# Mutating a minibinder against a Trm112 family protein

The target is a Trm112 family protein from a Gammaproteobacteria bacterium.

Target sequence: MDKKLLSILCCPVTHKGLSLARSSVLSSVNTAIEAGELLNRDGAVVTEKLKEALVTDDGKTLYPINDGIPVLLEGEACALDQLR

Starting binder: GEEEEKLFKEAVKLLEILVAGQEKEVRKKLKEIIEAVKSGDLKKALKSYKKAKKYMKEDPNLRRLMKLVFMINAKKGNRPEYLKIIIEDLEEAQ

A model of the two together, with the target as the first chain:
């Protein structure tokens, strides 16, 4: 993920800032993905493990990064309160 | 340089993702801007921008990515009067 892009982007819903997900967050998310337990906001089960992701400043919402490009669409976002 | 060209390509890819999430008619109009910028047709870019700028109002990421793409294009030594109009308009919308 290019840092210059990250510096200008925001959550498309709340307009709050974004940062790279820490490895502990990615591990928890990927465990849920492997278990088939992670839903995005469109209601689809997320099936692909994430190498990178963005998290909103409030820590509540995750957006996947695919091949270095963040998917900043509301429907692709995942609420992190799904994690144990 | 190569860093700016990589940034431009990545910004265009993200812009295309955000545009694909729009309704069909909005998507078509926003894609015209992107294609004009990619081809270097600055007059067409300004015309397409004027028609479509209202559709970028509610999405700060669309505006910020468009501004970045136009700013990088202006730095390539092109005469920038068309791009300057667009960039200043996008700055005021922030």
């Amino acid at each position: 993920m290019d840092k210059k892009l990250l510096s200008i982007l925001c959550c498309p819903v709340t307009h709050k800032g974004l940062s790279l997900a820490r490895s502990s967050v990615l591990s928890s998310v990927n465990t849920a993905i492997e278990a088939g337990e992670l839903l995005n906001r469109d209601g689809a089960v997320v099936t692909e493990k994430l190498k990178e992701a963005l998290v909103t400043d409030d820590g509540k919402t995750l957006y996947p990064i695919n091949d270095g490009i963040p998917v900043l669409l509301e429907g692709e976002a995942c609420a992190l309160d799904q994690l144990r | 340089g190569e860093e700016e060209e990589k940034l431009f390509k990545e910004a265009v890819k993200l812009l295309e993702i955000l545009v694909a999430g729009q309704e069909k008619e909005v998507r078509k109009k926003l894609k015209e801007i992107i294609e004009a910028v990619k081809s270097g047709d600055l007059k067409k870019a300004l015309k397409s921008y004027k028609k479509a700028k209202k559709y970028m109002k509610e999405d700060p990421n669309l505006r910020r990515l468009m501004k970045l793409v136009f700013m990088i294009n202006a730095k390539k030594g092109n005469r920038p009067e068309y791009l300057k109009i667009i960039i200043e308009d996008l700055e005021e919308a922030q």

All structures and binding outcomes here are computed predictions, not measurements.

## N61→D

What happens if the binder's N61 becomes aspartate? Predicted affinity falls sharply. In the starting design, this helix 4 asparagine rests against target L9 and C10 and hydrogen-bonds to the C10 backbone. The mutant cannot be placed reliably on the target, perhaps because aspartate adds a charge and lacks the amide's hydrogen-bond donor.

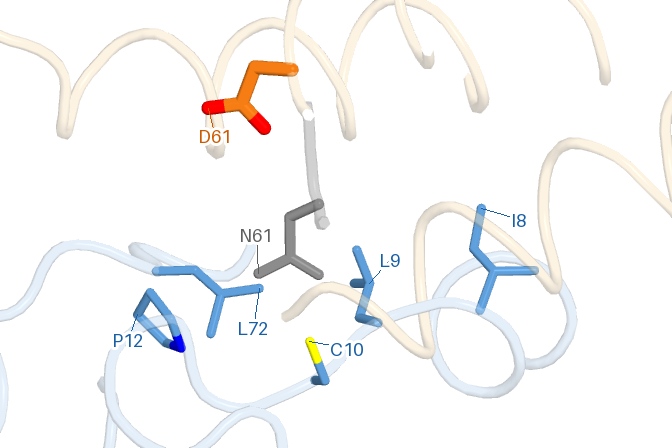
N61→D overlaid on the earlier pose near target L9 and C10, with the old side chain gray, the new one orange and target residues blue. The close-ups each come from a single predicted structure, whose polar contacts are dashed; the text goes by what most predictions agree on, which may be fewer bonds.

## L14→I + N61→F + L68→M

How does L14→I + N61→F + L68→M fare? It ranks far lower than the start, with no convincing binding arrangement. Originally, binder L14 touches target L9, I69 and P70, while binder L68 meets target I8. Losing the N61 amide may contribute, but the three effects cannot be separated.

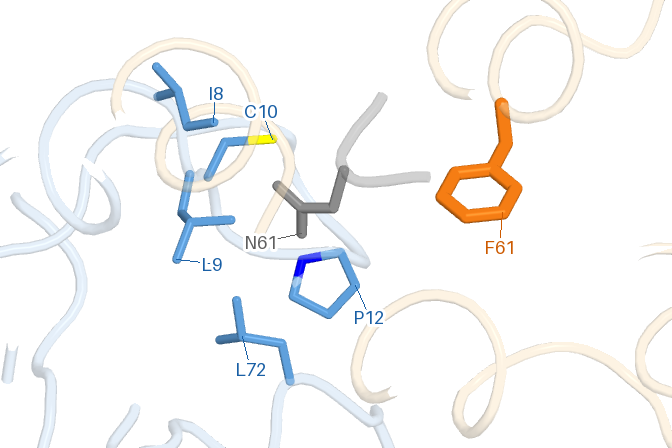
N61→F overlaid on the earlier pose, near target I8, L9 and C10.

## L7→F

Does a ring suit the binder's helix 1, as in L7→F? The mutant is a poorer predicted binder than the start. Leucine lies against target K4 and L5; phenylalanine keeps both and also reaches D2. Touching more residues need not mean fitting better.

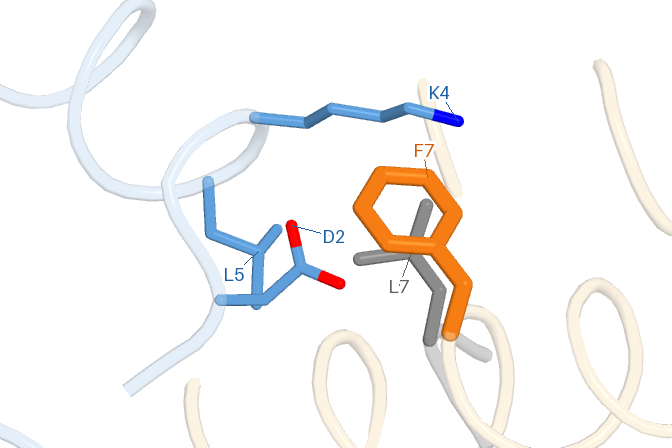
L7→F beside target D2, K4 and L5.

## N61→M

What about the flexible side chain of N61→M? Predicted affinity decreases steeply, and the binder's placement becomes uncertain. Methionine could in principle pack against target L9, but it cannot reproduce the amide's hydrogen bond to C10, a likely reason for the loss.

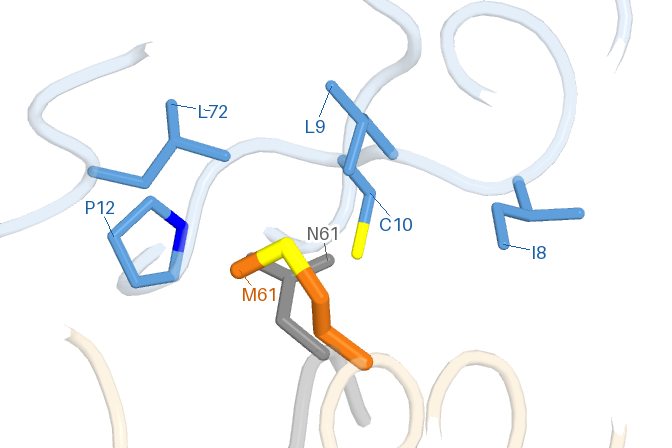
N61→M near target L9, C10 and P12.

## A11→V

What does the added bulk of A11→V do? This mutant is inferior to the start by the score. Either side chain only grazes target L5, while nearby binder L7 loses contact with target K4. Branched valine may disturb how helix 1 sits.

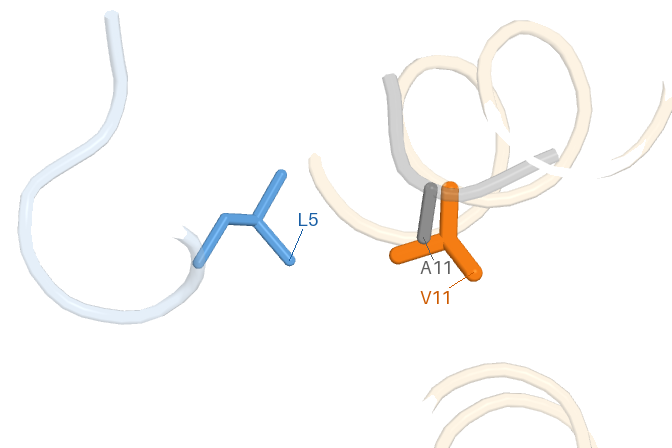
A11→V beside target L5.

## L18→Q

How is a polar group received with L18→Q? Predicted affinity falls a long way. Binder L18, in helix 1, leans on target L72; glutamine keeps that contact and adds a hydrogen bond to its backbone. The bond may not repay the cost of pulling an amide out of water.

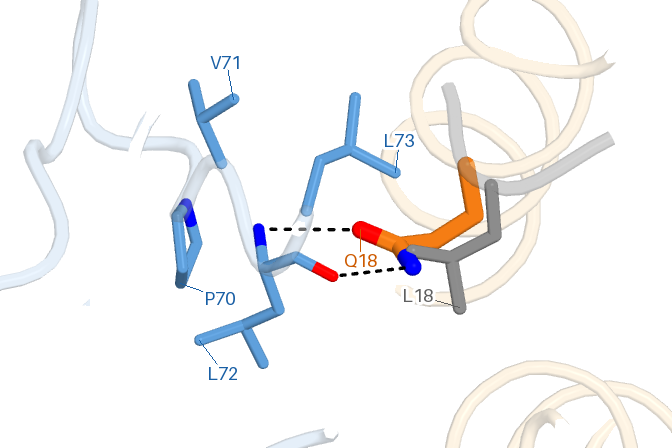
L18→Q with target P70, V71, L72 and L73.

## L7→W

Where does tryptophan take the design in L7→W? It ranks far lower, so the start remains the best design so far. Leucine's fit against target K4 and L5 gives way to an unreliable complex. Together with the phenylalanine mutant, this suggests that larger rings fit progressively worse here.

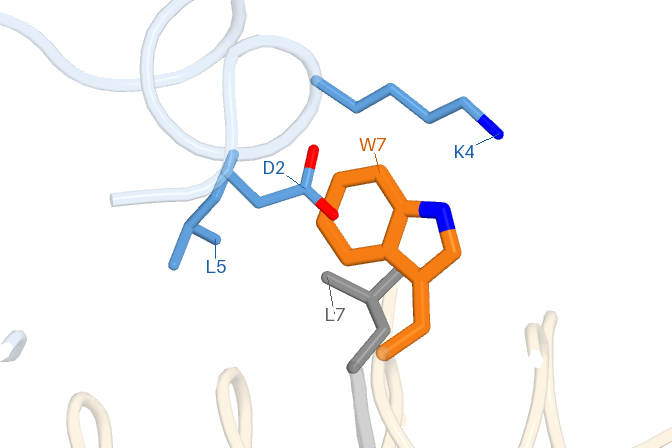
L7→W beside target D2, K4 and L5.

## L90→F

Does L90→F, in the binder's helix 5, matter? Predicted affinity rises, and the mutation is carried forward. Neither residue has a lasting contact with the target, so the contacts do not explain the gain.

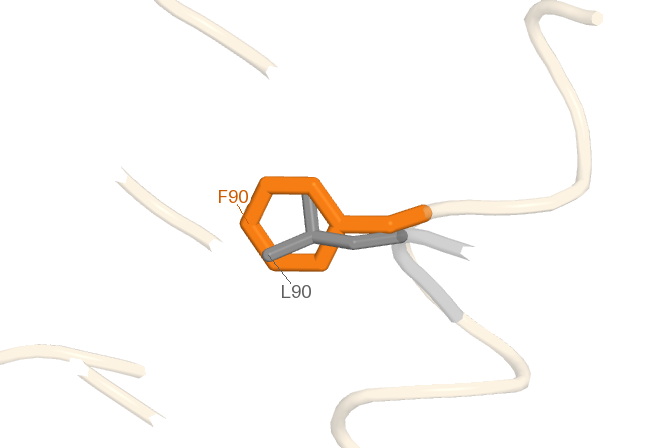
L90→F, with no target residue close enough to draw.

## L68→I

With F90 in place, what comes of moving a branch through L68→I? The result is a poorer predicted binder. In the best design so far, this helix 4 leucine only brushes target L5 and I8, whereas isoleucine settles against I8. Elsewhere, binder E10 gains a hydrogen bond to the target's D2 backbone, and binder E3 loses its salt bridge to target K4. Which shift matters is unclear.

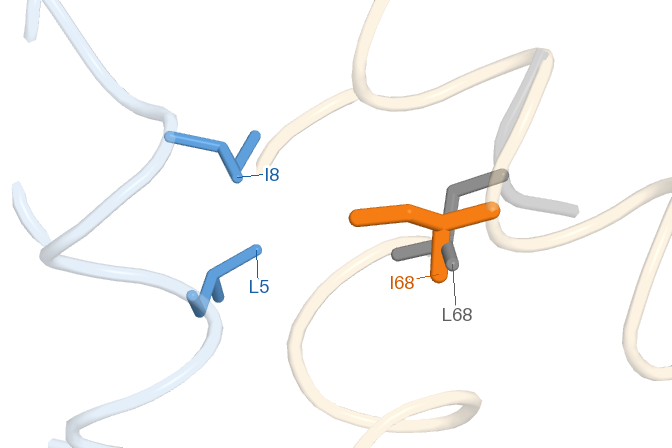
L68→I near target L5 and I8.

## K47→E

What follows from reversing a charge with K47→E? Predicted affinity stays about level, and the mutation is not kept. Neither side chain at this helix 3 position steadily touches the target, which probably makes the charge unimportant.

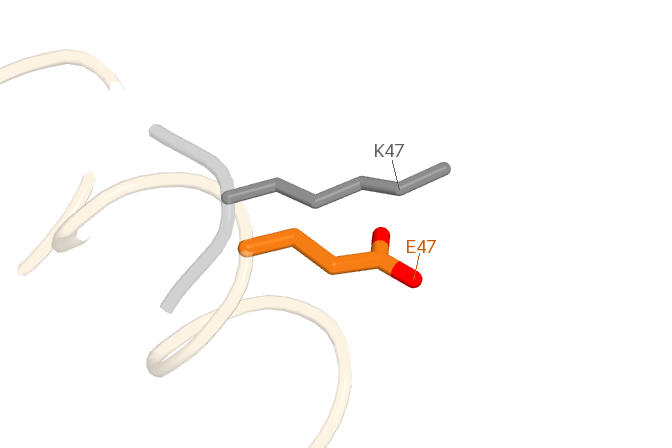
K47→E, with no target residue near enough to show.

## I17→Y

How does I17→Y compare with the best design so far? It is far inferior by the score. Both helix 1 residues contact target I69, V71 and L73. Binder L14 loses target I69, while binder R64 and L68 gain packing on target C10 and I8, respectively. The larger, hydroxyl-bearing ring may fit this nonpolar patch awkwardly and shift the binder.

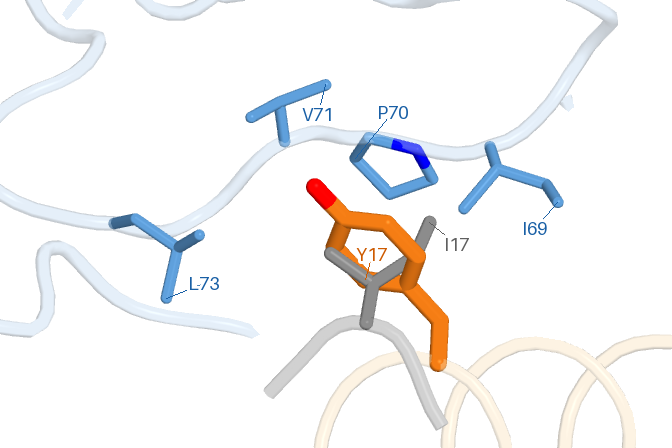
I17→Y among target I69, V71 and L73.

## L14→T

And a smaller, more polar residue, with L14→T? Predicted affinity increases, so T14 joins F90 in the best design so far. Leucine spans target L9, I69 and P70, but threonine retains only P70. Binder L7 now reaches target D2 and binder L68 meets target I8, although the salt bridge from binder E3 to target K4 disappears. A smaller side chain may let the helices settle differently.

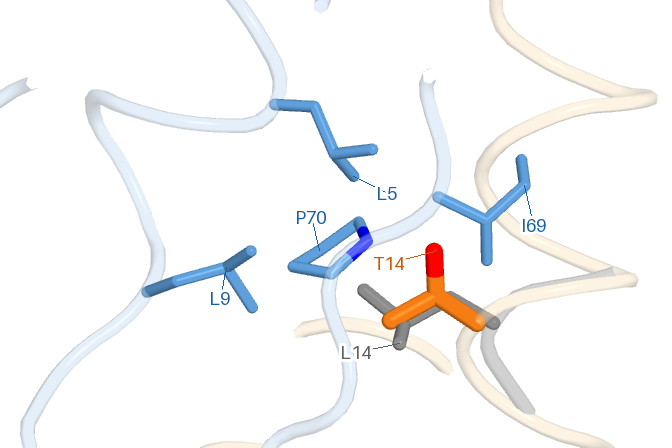
L14→T with target L5, L9, I69 and P70.

## E10→L

Does removing a charge through E10→L change the ranking? The mutant ranks about the same, and E10 stays. The binder's glutamate touches target I69 and sits near the similarly charged D2. Leucine contacts both, but binder L7 loses its contact with D2, possibly offsetting any relief from repulsion.

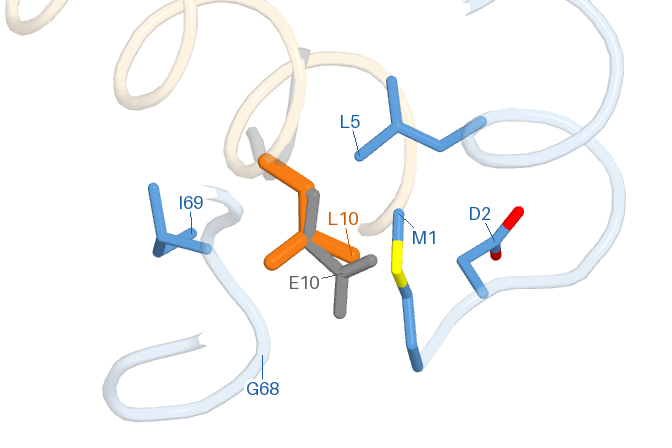
E10→L near target D2, L5 and I69.

## E2→K + G21→A + D89→E

What is the combined effect of E2→K + G21→A + D89→E? The mutant is a better predicted binder, and all three mutations are kept. Where the binder's glycine scarcely reaches target L73, alanine's methyl group packs against it, and binder D59 gains contact with target P12. Binder positions 2 and 89 make no persistent target contact before or after. A21, which also suits a helix better than glycine, is a plausible contributor, but no mutant isolates it.

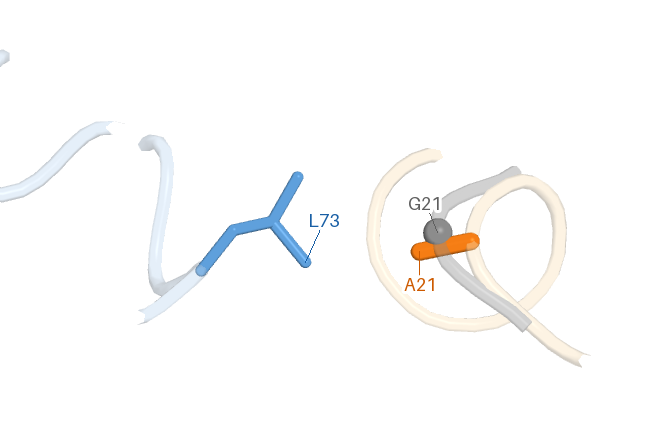
G21→A beside target L73.

## E10→W + L18→F + N61→A

What do E10→W + L18→F + N61→A bring together? Predicted affinity decreases greatly against the best design so far, and no dependable complex emerges. The replaced residues contact target I69, L72, and L9 with C10, respectively. Removing the N61 hydrogen bond is again a suspect, though either new ring could also interfere.

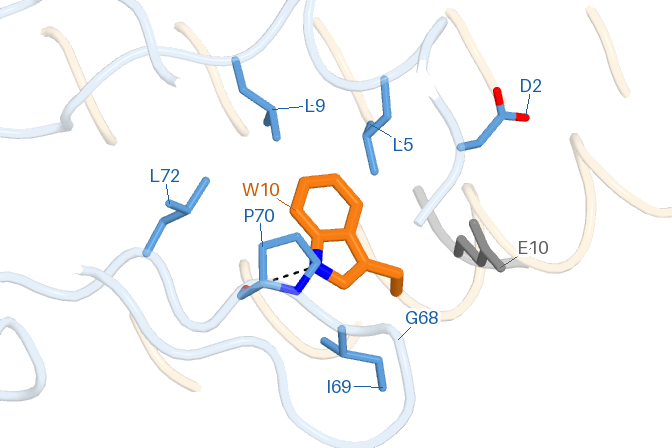
E10→W near target D2, L5, I69 and P70.

## E58→N + V69→A + A93→V

Where does E58→N + V69→A + A93→V land? It is roughly equal by the score and is not adopted. Binder E58, in a loop, makes a backbone hydrogen bond to target H15, whereas asparagine only skims P12 and H15. Binder positions 69 and 93 have no consistent target contact either way. The bond may be dispensable, unless the other mutations compensate.

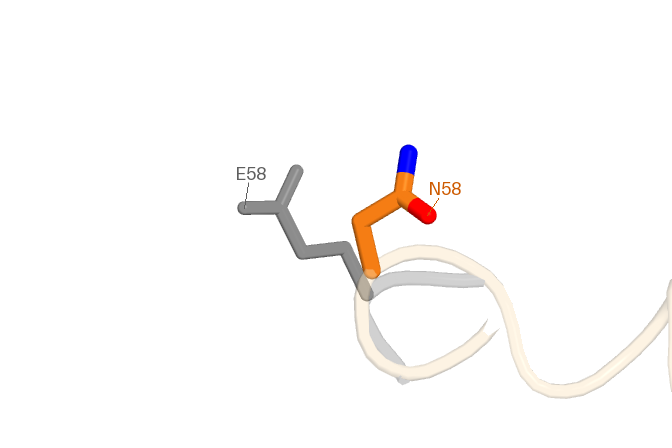
E58→N, with no target residue drawn.

## What this target wants from a binder

The best design overall carries E2→K + L14→T + G21→A + D89→E + L90→F. It ranks far higher than the start, and its interface is predicted with confidence.

Final binder: GKEEEKLFKEAVKTLEILVAAQEKEVRKKLKEIIEAVKSGDLKKALKSYKKAKKYMKEDPNLRRLMKLVFMINAKKGNRPEYLKIIIEEFEEAQ

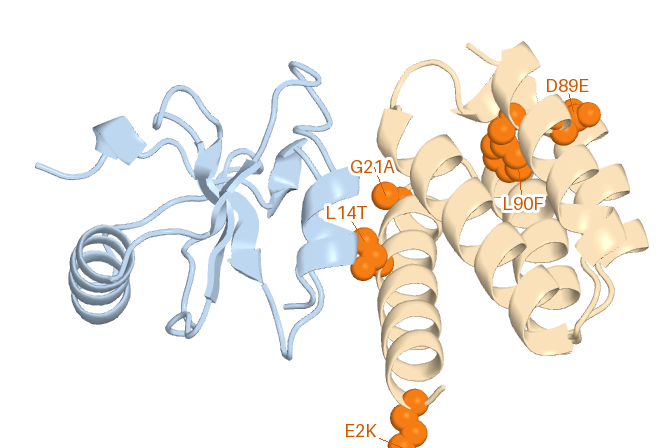
The final complex, with the target pale blue, the binder pale orange and side chains that differ from the start as orange spheres.

The predictions favor an interface carried by the binder's helices 1 and 4. On helix 1, they prefer medium-sized aliphatic side chains: L7 against target D2, K4 and L5, I17 against target V71 and L73, and L18 against target L72. Small residues fit alongside, with alanine preferred to valine at 11, threonine preferred to leucine at 14, and A21 meeting target L73. Binder E10 and K13 rest on target I69, and position 10 also tolerates leucine.

On helix 4, the predictions favor asparagine at 61, hydrogen-bonded to the target's C10 backbone; every mutant replacing it, alone or in combination, ranks far lower. Around it, binder P60 meets target C10 and H15, and binder L65 covers target L9. Binder R64 bonds to the backbone of target I8, and leucine is preferred to isoleucine at binder position 68, beside that same residue.

The changes to avoid, by these predictions, are replacing N61, putting rings at 7 or 17, and making position 18 a glutamine. An extra contact or hydrogen bond does not guarantee higher predicted affinity, and a residue away from the interface, such as binder F90, can still raise it.